# Designing a minibinder against a rotifer hinge domain protein

The target is the ubiquinol-cytochrome C reductase hinge domain-containing protein from Bdelloidea.

Target sequence: MGIGGHKYHFNEAHIEKEMKGIGDTDPLTKLKEVCGNEPACDHYKQRLQQCTDRVNSKPWTKETCNEELLDFLHCVDECWSPHIFKYLK

Starting binder sequence: DLSKEEEKALKELLKIFSKNPKLSKLPSAEELEKLFVELKKLSPSITPMEIARAILIYFQKKVKEKQ

The two are predicted to dock like this:
């Protein structure tokens, strides 16, 4: 469980606006989508994409993108986690 | 009724709470188990690791807000 002390600054008003009108959609699925597009996570998304493109360009590299993926997911998890508890009854 | 993966994630979460005095005074083991069940019902695709991380992040933020 890689809980970091990272400080991210998410646009909470935008997240709340995007979550309006989701209807019966699974709120976690939408939160992950919205949070994955947060500018605070863009650096980690770009690092992951660059690593993925590099690895996919080579048929025989030992390199993986696990660290880049975990860094991106940690940012996204920090974004959606506080919001999901608002949907509990 | 937690799966084996959910039970493992809960045990790890309780271990983290017990090692951090600020966190250990917030939720009980029973409250944490209830949150696992409720989050799984809310989002069936959520994984036990995601549940544990969400709970930890949420309560860490609540501790900061009360300081």
């Amino acid at each position: 469980m890689g809980i970091g002390g990272h400080k991210y600054h998410f646009n909470e008003a935008h997240i709340e606006k995007e979550m309006k009108g989701i209807g019966d959609t699974d709120p976690l699925t939408k939160l992950k989508e919205v949070c994955g597009n947060e500018p605070a996570c863009d650096h980690y998304k770009q690092r992951l994409q660059q690593c993925t493109d590099r690895v996919n360009s080579k048929p025989w590299t030992k390199e993986t993108c696990n660290e880049e993926l975990l860094d991106f997911l940690h940012c996204v998890d920090e974004c959606w986690s506080p919001h999901i508890f608002k949907y509990l009854k | 009724d937690l799966s084996k993966e959910e039970e493992k994630a809960l045990k790890e979460l309780l271990k983290i709470f017990s090692k951090n005095p600020k966190l250990s005074k917030l939720p009980s083991a029973e409250e944490l188990e209830k949150l696992f069940v409720e989050l799984k019902k809310l989002s069936p695709s959520i994984t036990p690791m995601e549940i544990a991380r969400a709970i930890l992040i949420y309560f860490q933020k609540k501790v900061k807000e009360k300081q």

All structures and binding effects described here are computed predictions, not measurements.

## Glu38Arg/Leu42Ile/Ser45Gly

Q: What does Glu38Arg/Leu42Ile/Ser45Gly do to the starting binder?

A: The mutant ranks far lower, so the starting design remains the current lead. Binder Leu42, on helix 3, originally rests against target Pro27, Ile84, Tyr87 and Leu88, while binder Glu38 and Ser45 only graze target Leu88 and Asp26, respectively. The mutant cannot be placed reliably on the target, leaving no new contacts to show which substitution matters.

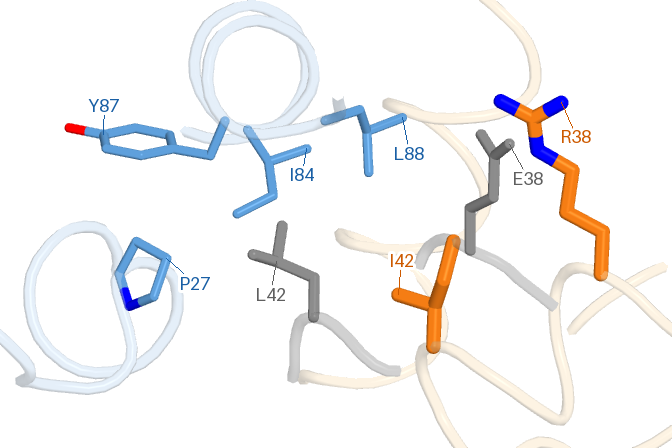
Leu42Ile and Glu38Arg overlaid on the earlier pose near target Pro27, Ile84, Tyr87 and Leu88, with old side chains gray, new ones orange and target residues blue. These views use one predicted model apiece and draw its polar contacts as dashes; only those that persist from model to model count as bonds in the text.

## Pro44Lys

Q: How does Pro44Lys, in a binder loop, fare?

A: It is a predicted gain and becomes the current lead. Both proline and lysine only brush target Asp26, so the contacts do not explain the result. A positive charge near that aspartate may help, as may releasing the loop from proline's rigid backbone.

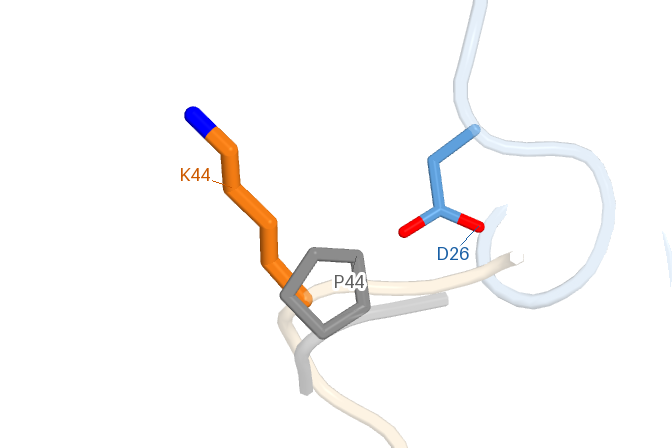
Pro44Lys beside target Asp26.

## Asn20Asp/Arg53Lys/Lys64Arg

Q: What happens with Asn20Asp/Arg53Lys/Lys64Arg?

A: This mutant ranks higher, and all three substitutions join the current lead. On binder helix 4, Arg53 forms a salt bridge with target Asp77. Lys53 keeps the bridge, packs against that aspartate and adds a hydrogen bond to target His74.

Binder position 20 makes no lasting target contact in either form, while Arg64 picks up glancing contacts with target Gly4, Lys7 and Glu78. A better fit for the slimmer Lys53 is plausible, but that substitution is not tested alone.

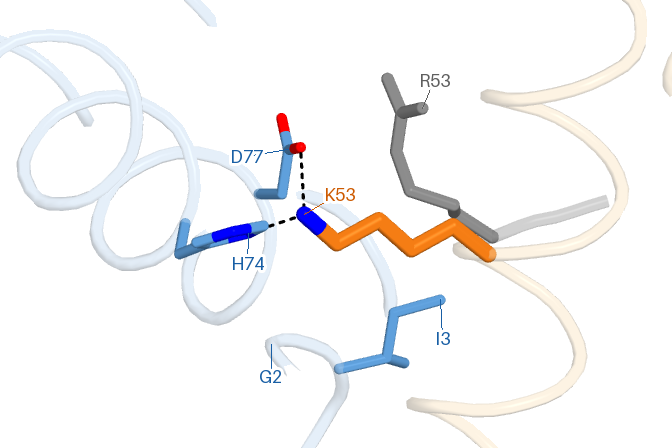
Arg53Lys with target Gly2, Ile3, His74 and Asp77.

## Tyr58Glu

Q: What is the effect of Tyr58Glu on binder helix 4?

A: It is computed to be unfavorable, and the current lead keeps its tyrosine. Both side chains lie against target Phe85, so the difference probably comes from the quality of that contact. Tyrosine offers a broad aromatic face, whereas glutamate brings less nonpolar surface and a charge that prefers water.

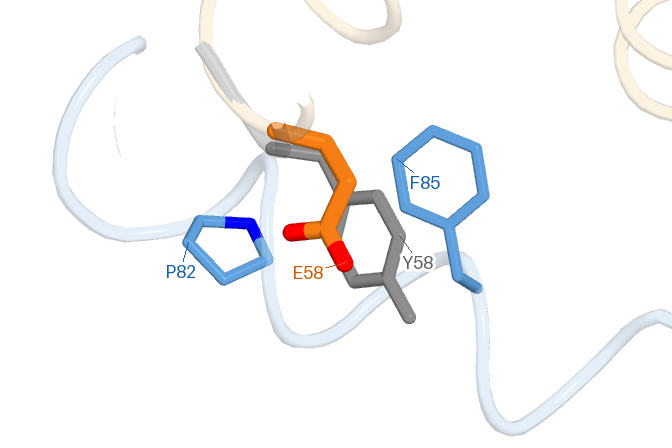
Tyr58Glu next to target Pro82 and Phe85.

## Ala54Lys

Q: How does the binder respond to Ala54Lys, also on helix 4?

A: The result is a large predicted loss, and the substitution is dropped. Binder Ala54 tucks its methyl group against target Trp80 and Ser81; with lysine, no dependable bound arrangement emerges. The helices probably approach too closely here to accommodate a long, charged side chain.

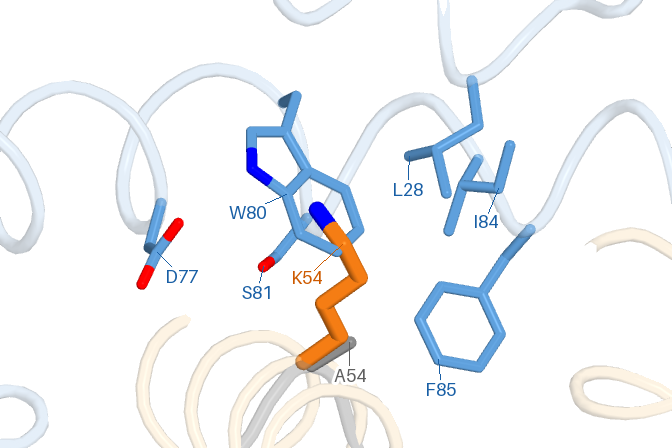
Ala54Lys overlaid on the earlier pose, with target residues including Trp80, Ser81 and Phe85.

## Leu14Lys/Ser18Ala/Tyr58Glu

Q: Where does Leu14Lys/Ser18Ala/Tyr58Glu rank?

A: It ranks lower than the current lead and is set aside. Binder positions 14 and 18, on helix 1, have no persistent target contact before or after, and Glu58 again takes tyrosine's place against target Phe85. The outcome resembles that of Tyr58Glu alone, so losing the aromatic ring could account for it.

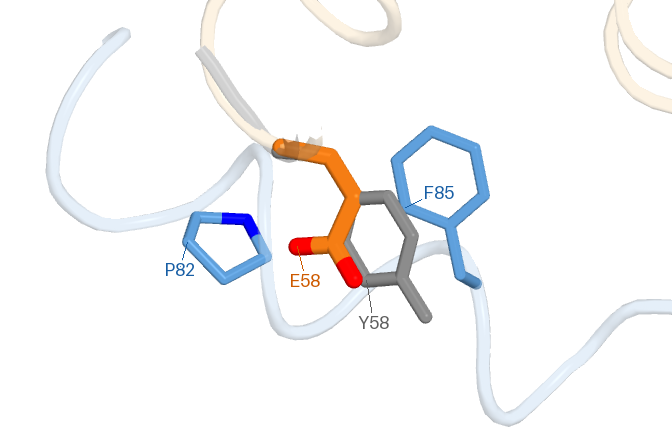
Tyr58Glu in the triple mutant, with target Pro82 and Phe85.

## Leu14Lys/Leu35Gln/Tyr58Lys

Q: What comes of Leu14Lys/Leu35Gln/Tyr58Lys?

A: The combination is computed to be strongly unfavorable, and the current lead stands. Binder Leu35, on helix 3, and Tyr58 both press against target Phe85. In the mutant, Lys58 still does, but Gln35 only skims the ring, and position 14 stays out of the interface.

Binder Lys61 gains a hydrogen bond to the backbone of target Glu78, which is not enough to compensate. Giving Phe85 polar neighbors in place of hydrophobic ones is a likely cost, though Leu14Lys could also disturb the binder's fold.

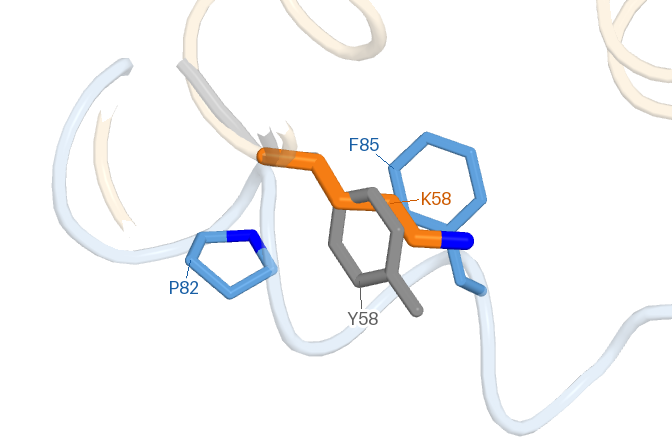
Tyr58Lys alongside target Pro82 and Phe85.

## Leu42Arg/Ala54Gln/Leu56Ile

Q: How does Leu42Arg/Ala54Gln/Leu56Ile compare with the current lead?

A: It ranks far lower and is not kept. No trustworthy complex is predicted, so only the old contacts offer clues. Arginine puts a charge where binder Leu42 meets the target's hydrophobic patch around Ile84 and Leu88, and glutamine adds bulk where binder Ala54 meets target Trp80 and Ser81. Either could be costly. Binder Leu56 has no regular target contact to lose.

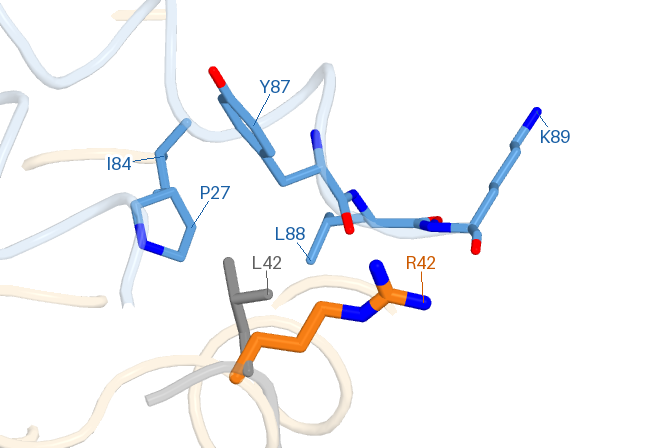
Leu42Arg overlaid on the earlier pose near target Pro27, Ile84, Tyr87, Leu88 and Lys89.

## Ser43Asp/Ser45Ala/Ile46Asn

Q: What do the loop substitutions Ser43Asp/Ser45Ala/Ile46Asn do?

A: They bring a large predicted loss and are discarded. In the current lead, Ser43 hydrogen-bonds to target Asp26, Ser43 and Ile46 lean on target Leu28, and Ser45 lightly touches both target residues. The mutant's placement is uncertain, but Asp43 might repel the target's aspartate, and polar Asn46 would be a poor partner for its leucine.

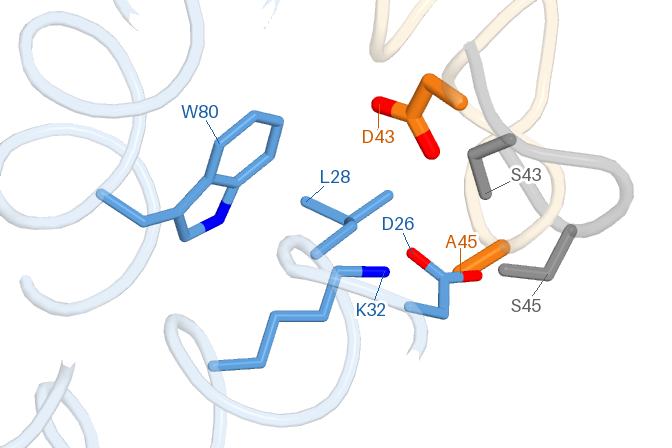
Ser43Asp and Ser45Ala overlaid on the earlier pose, with target Asp26, Leu28, Lys32 and Trp80.

## Glu38Gln/Leu42Ile/Leu56Asn

Q: How does Glu38Gln/Leu42Ile/Leu56Asn fare?

A: It ranks about level, so the current lead is unchanged. Binder Ile42 keeps leucine's contacts with target Ile84, Tyr87 and Leu88 but loses target Pro27. Binder Glu38 packs against target Leu88, whereas Gln38 just grazes it and Lys89. Position 56 remains outside the interface.

In the binder loop, the backbones of Lys44 and Ser45 gain hydrogen bonds to target Asp26, while Ser43 loses its packing with target Leu28. These shifts may cancel. Since Leu42Ile is tolerated here, the first mutant's loss probably involves its other substitutions.

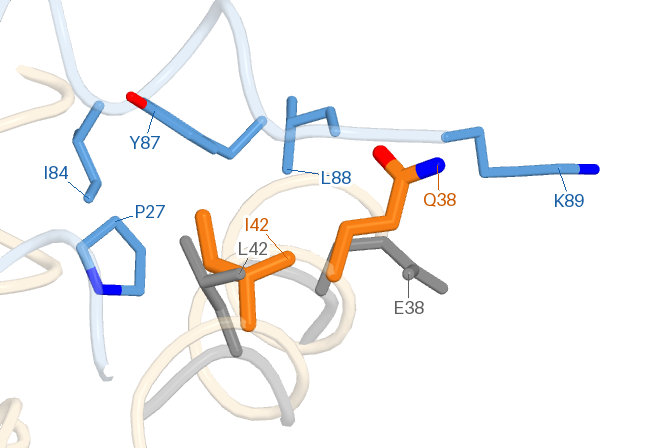
Leu42Ile and Glu38Gln with target Pro27, Ile84, Tyr87, Leu88 and Lys89.

## Ser43Gln/Ala54Gly/Arg64Glu

Q: What follows from Ser43Gln/Ala54Gly/Arg64Glu?

A: The mutant ranks far lower and is left behind. With no reliable model of the complex, several explanations remain open. Glutamine may be too long to reproduce binder Ser43's hydrogen bond to target Asp26. Glycine removes the methyl group facing target Trp80 and tends to destabilize helices. Binder Glu64 could also bring a like charge near target Glu78.

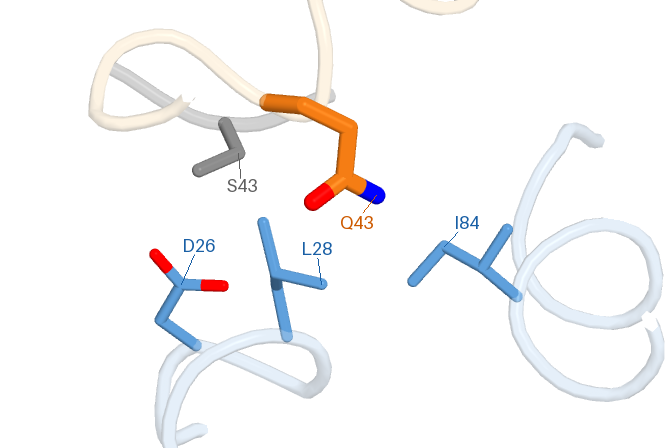
Ser43Gln overlaid on the earlier pose beside target Asp26, Leu28 and Ile84.

## Glu38Lys/Ala54Tyr/Ile55Lys

Q: What is predicted for Glu38Lys/Ala54Tyr/Ile55Lys?

A: It is computed to be highly unfavorable, and the current lead stays. Beforehand, binder Glu38 contacts target Leu88, Ala54 meets target Trp80 and Ser81, and Ile55 lies against target Phe85. The new contacts cannot be assigned with confidence. Tyrosine may crowd the space that alanine fills, and Lys55 would put a charge beside a nonpolar ring.

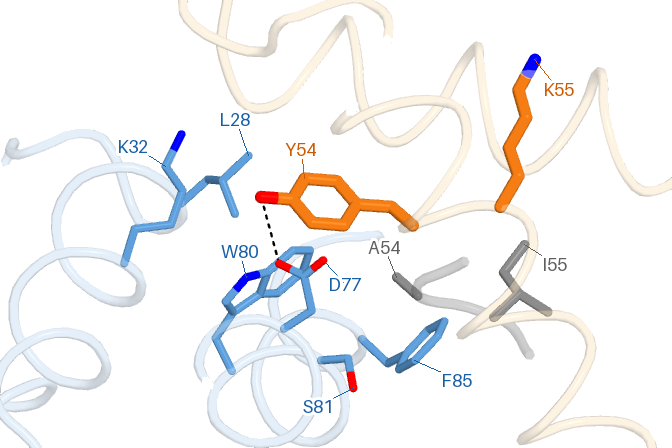
Ala54Tyr and Ile55Lys with target residues including Trp80, Ser81 and Phe85.

## Leu39Ile/Ser45Asn/Ile57His

Q: Where does Leu39Ile/Ser45Asn/Ile57His land?

A: It ranks far below the current lead and is not adopted. Binder Asn45 gains a hydrogen bond to target Asp26. Binder His57 forms one to target Glu78 and rests on Ser81 and Pro82, where Ile57 packs along target Asp77, Glu78 and Ser81.

Meanwhile, binder Ile39 retains target Phe85 and Leu88 but loses Ile84. Packing also disappears between binder Ser43 and target Leu28, and between binder Lys53 and target Asp77. The new hydrogen bonds apparently cannot make up for a looser fit.

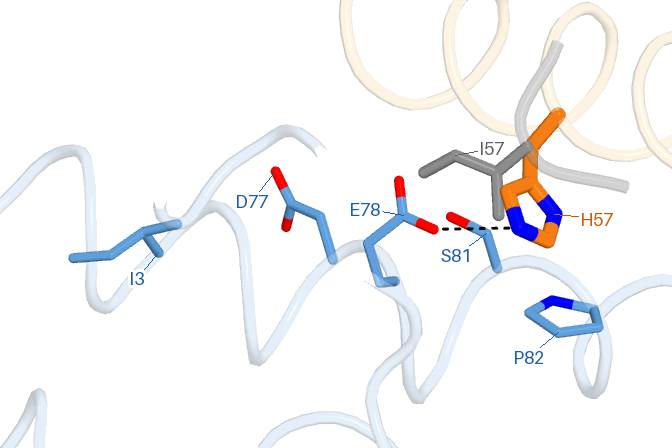
Ile57His with target Ile3, Asp77, Glu78, Ser81 and Pro82.

## Arg64Lys

Q: What happens when Arg64Lys restores the binder's original residue?

A: The change is computed to be roughly neutral, and the current lead keeps Arg64. Lysine gives up arginine's faint contacts with target Gly4, Lys7 and Glu78, which therefore seem to matter little. This suggests that the third mutant's gain comes from Arg53Lys, Asn20Asp or both.

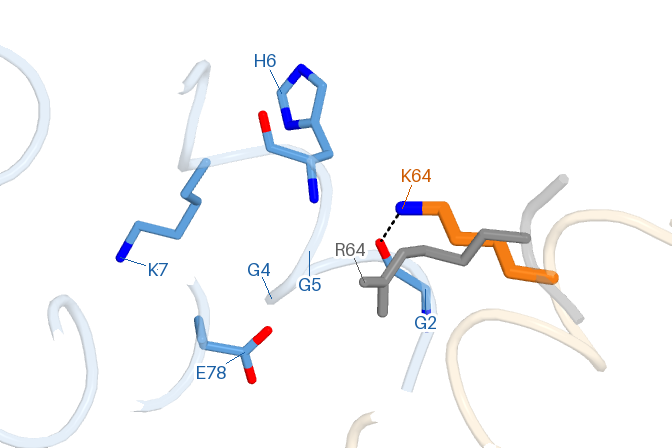
Arg64Lys near target residues including Gly4, Lys7 and Glu78.

## Ser43Lys/Ala54Tyr/Ile55Tyr

Q: How does the binder respond to Ser43Lys/Ala54Tyr/Ile55Tyr?

A: A large predicted loss leaves the current lead in place. The mutant has no well-defined position on the target. Lysine might complement target Asp26 in charge, but it is much longer than the serine that bonds there. The tyrosines may also overfill the space where binder Ala54 and Ile55 meet target Trp80, Ser81 and Phe85.

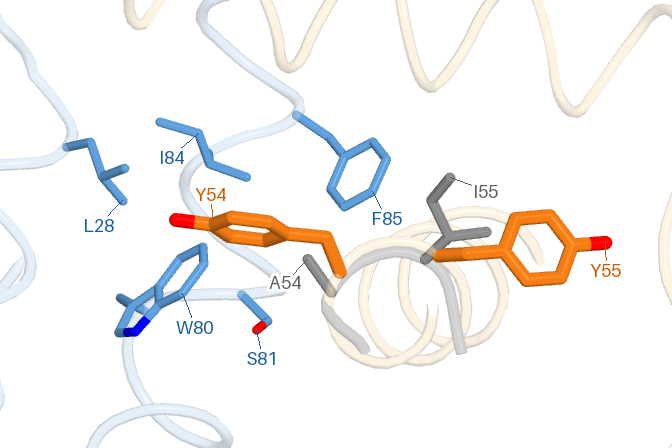
Ala54Tyr and Ile55Tyr overlaid on the earlier pose, with target Leu28, Trp80, Ser81, Ile84 and Phe85.

## Pro27Ala/Lys41Asn/Met49Gln

Q: What does Pro27Ala/Lys41Asn/Met49Gln do?

A: It ranks higher and becomes the current lead. These binder positions sit in a loop, helix 3 and helix 4, respectively, and none holds a target contact before or after. The contacts therefore offer no explanation, though an indirect effect on the binder's shape is possible.

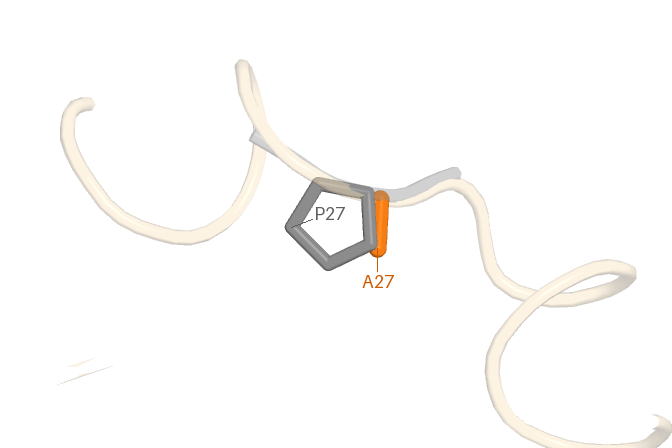
Binder Pro27Ala, with no target residue close enough to be drawn.

## The final design

The best design carries Asn20Asp/Pro27Ala/Lys41Asn/Pro44Lys/Met49Gln/Arg53Lys/Lys64Arg. It ranks far higher than the starting binder, and its interface is predicted with confidence.

Final binder sequence: DLSKEEEKALKELLKIFSKDPKLSKLASAEELEKLFVELKNLSKSITPQEIAKAILIYFQKKVREKQ

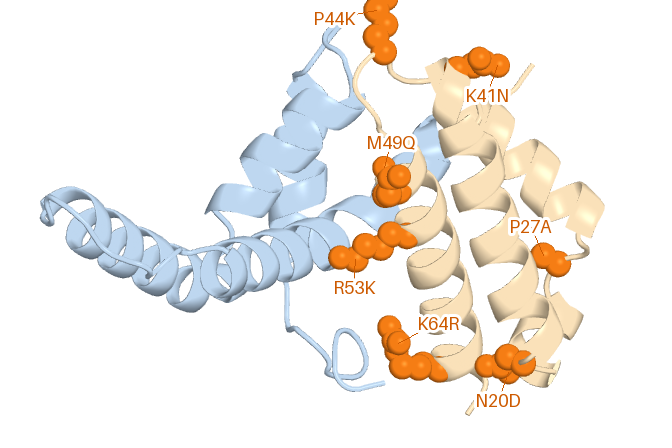
The final complex, with the target pale blue, the binder pale orange and side chains that differ from the start as orange spheres.

## What this target wants from a binder

The predictions favor hydrophobic cover for target Ile84, Phe85, Tyr87 and Leu88, supplied by binder Leu35, Leu39, Leu42, Ile55 and an aromatic Tyr58. Beside these, small Ala54 fits against target Trp80 and Ser81, and nonpolar Ile57 lies along target Asp77, Glu78, Ser81 and Pro82.

Around that core, the favored design has matched polar partners: binder Ser43 with target Asp26, binder Glu50 with target Lys32 (a pairing never varied), and binder Lys53 with target His74 and Asp77. In the binder loop, Ile46 covers target Leu28, and lysine is preferred to proline at position 44.

The clearest things to avoid are lysine at binder position 54 and glutamate at 58, each a predicted loss on its own. Every mutant that replaces Ala54 or Ser43 ranks far lower, although most carry other substitutions too. Overall, the predictions favor preserving the close-fitting hydrophobic core and making changes at its edges or beyond.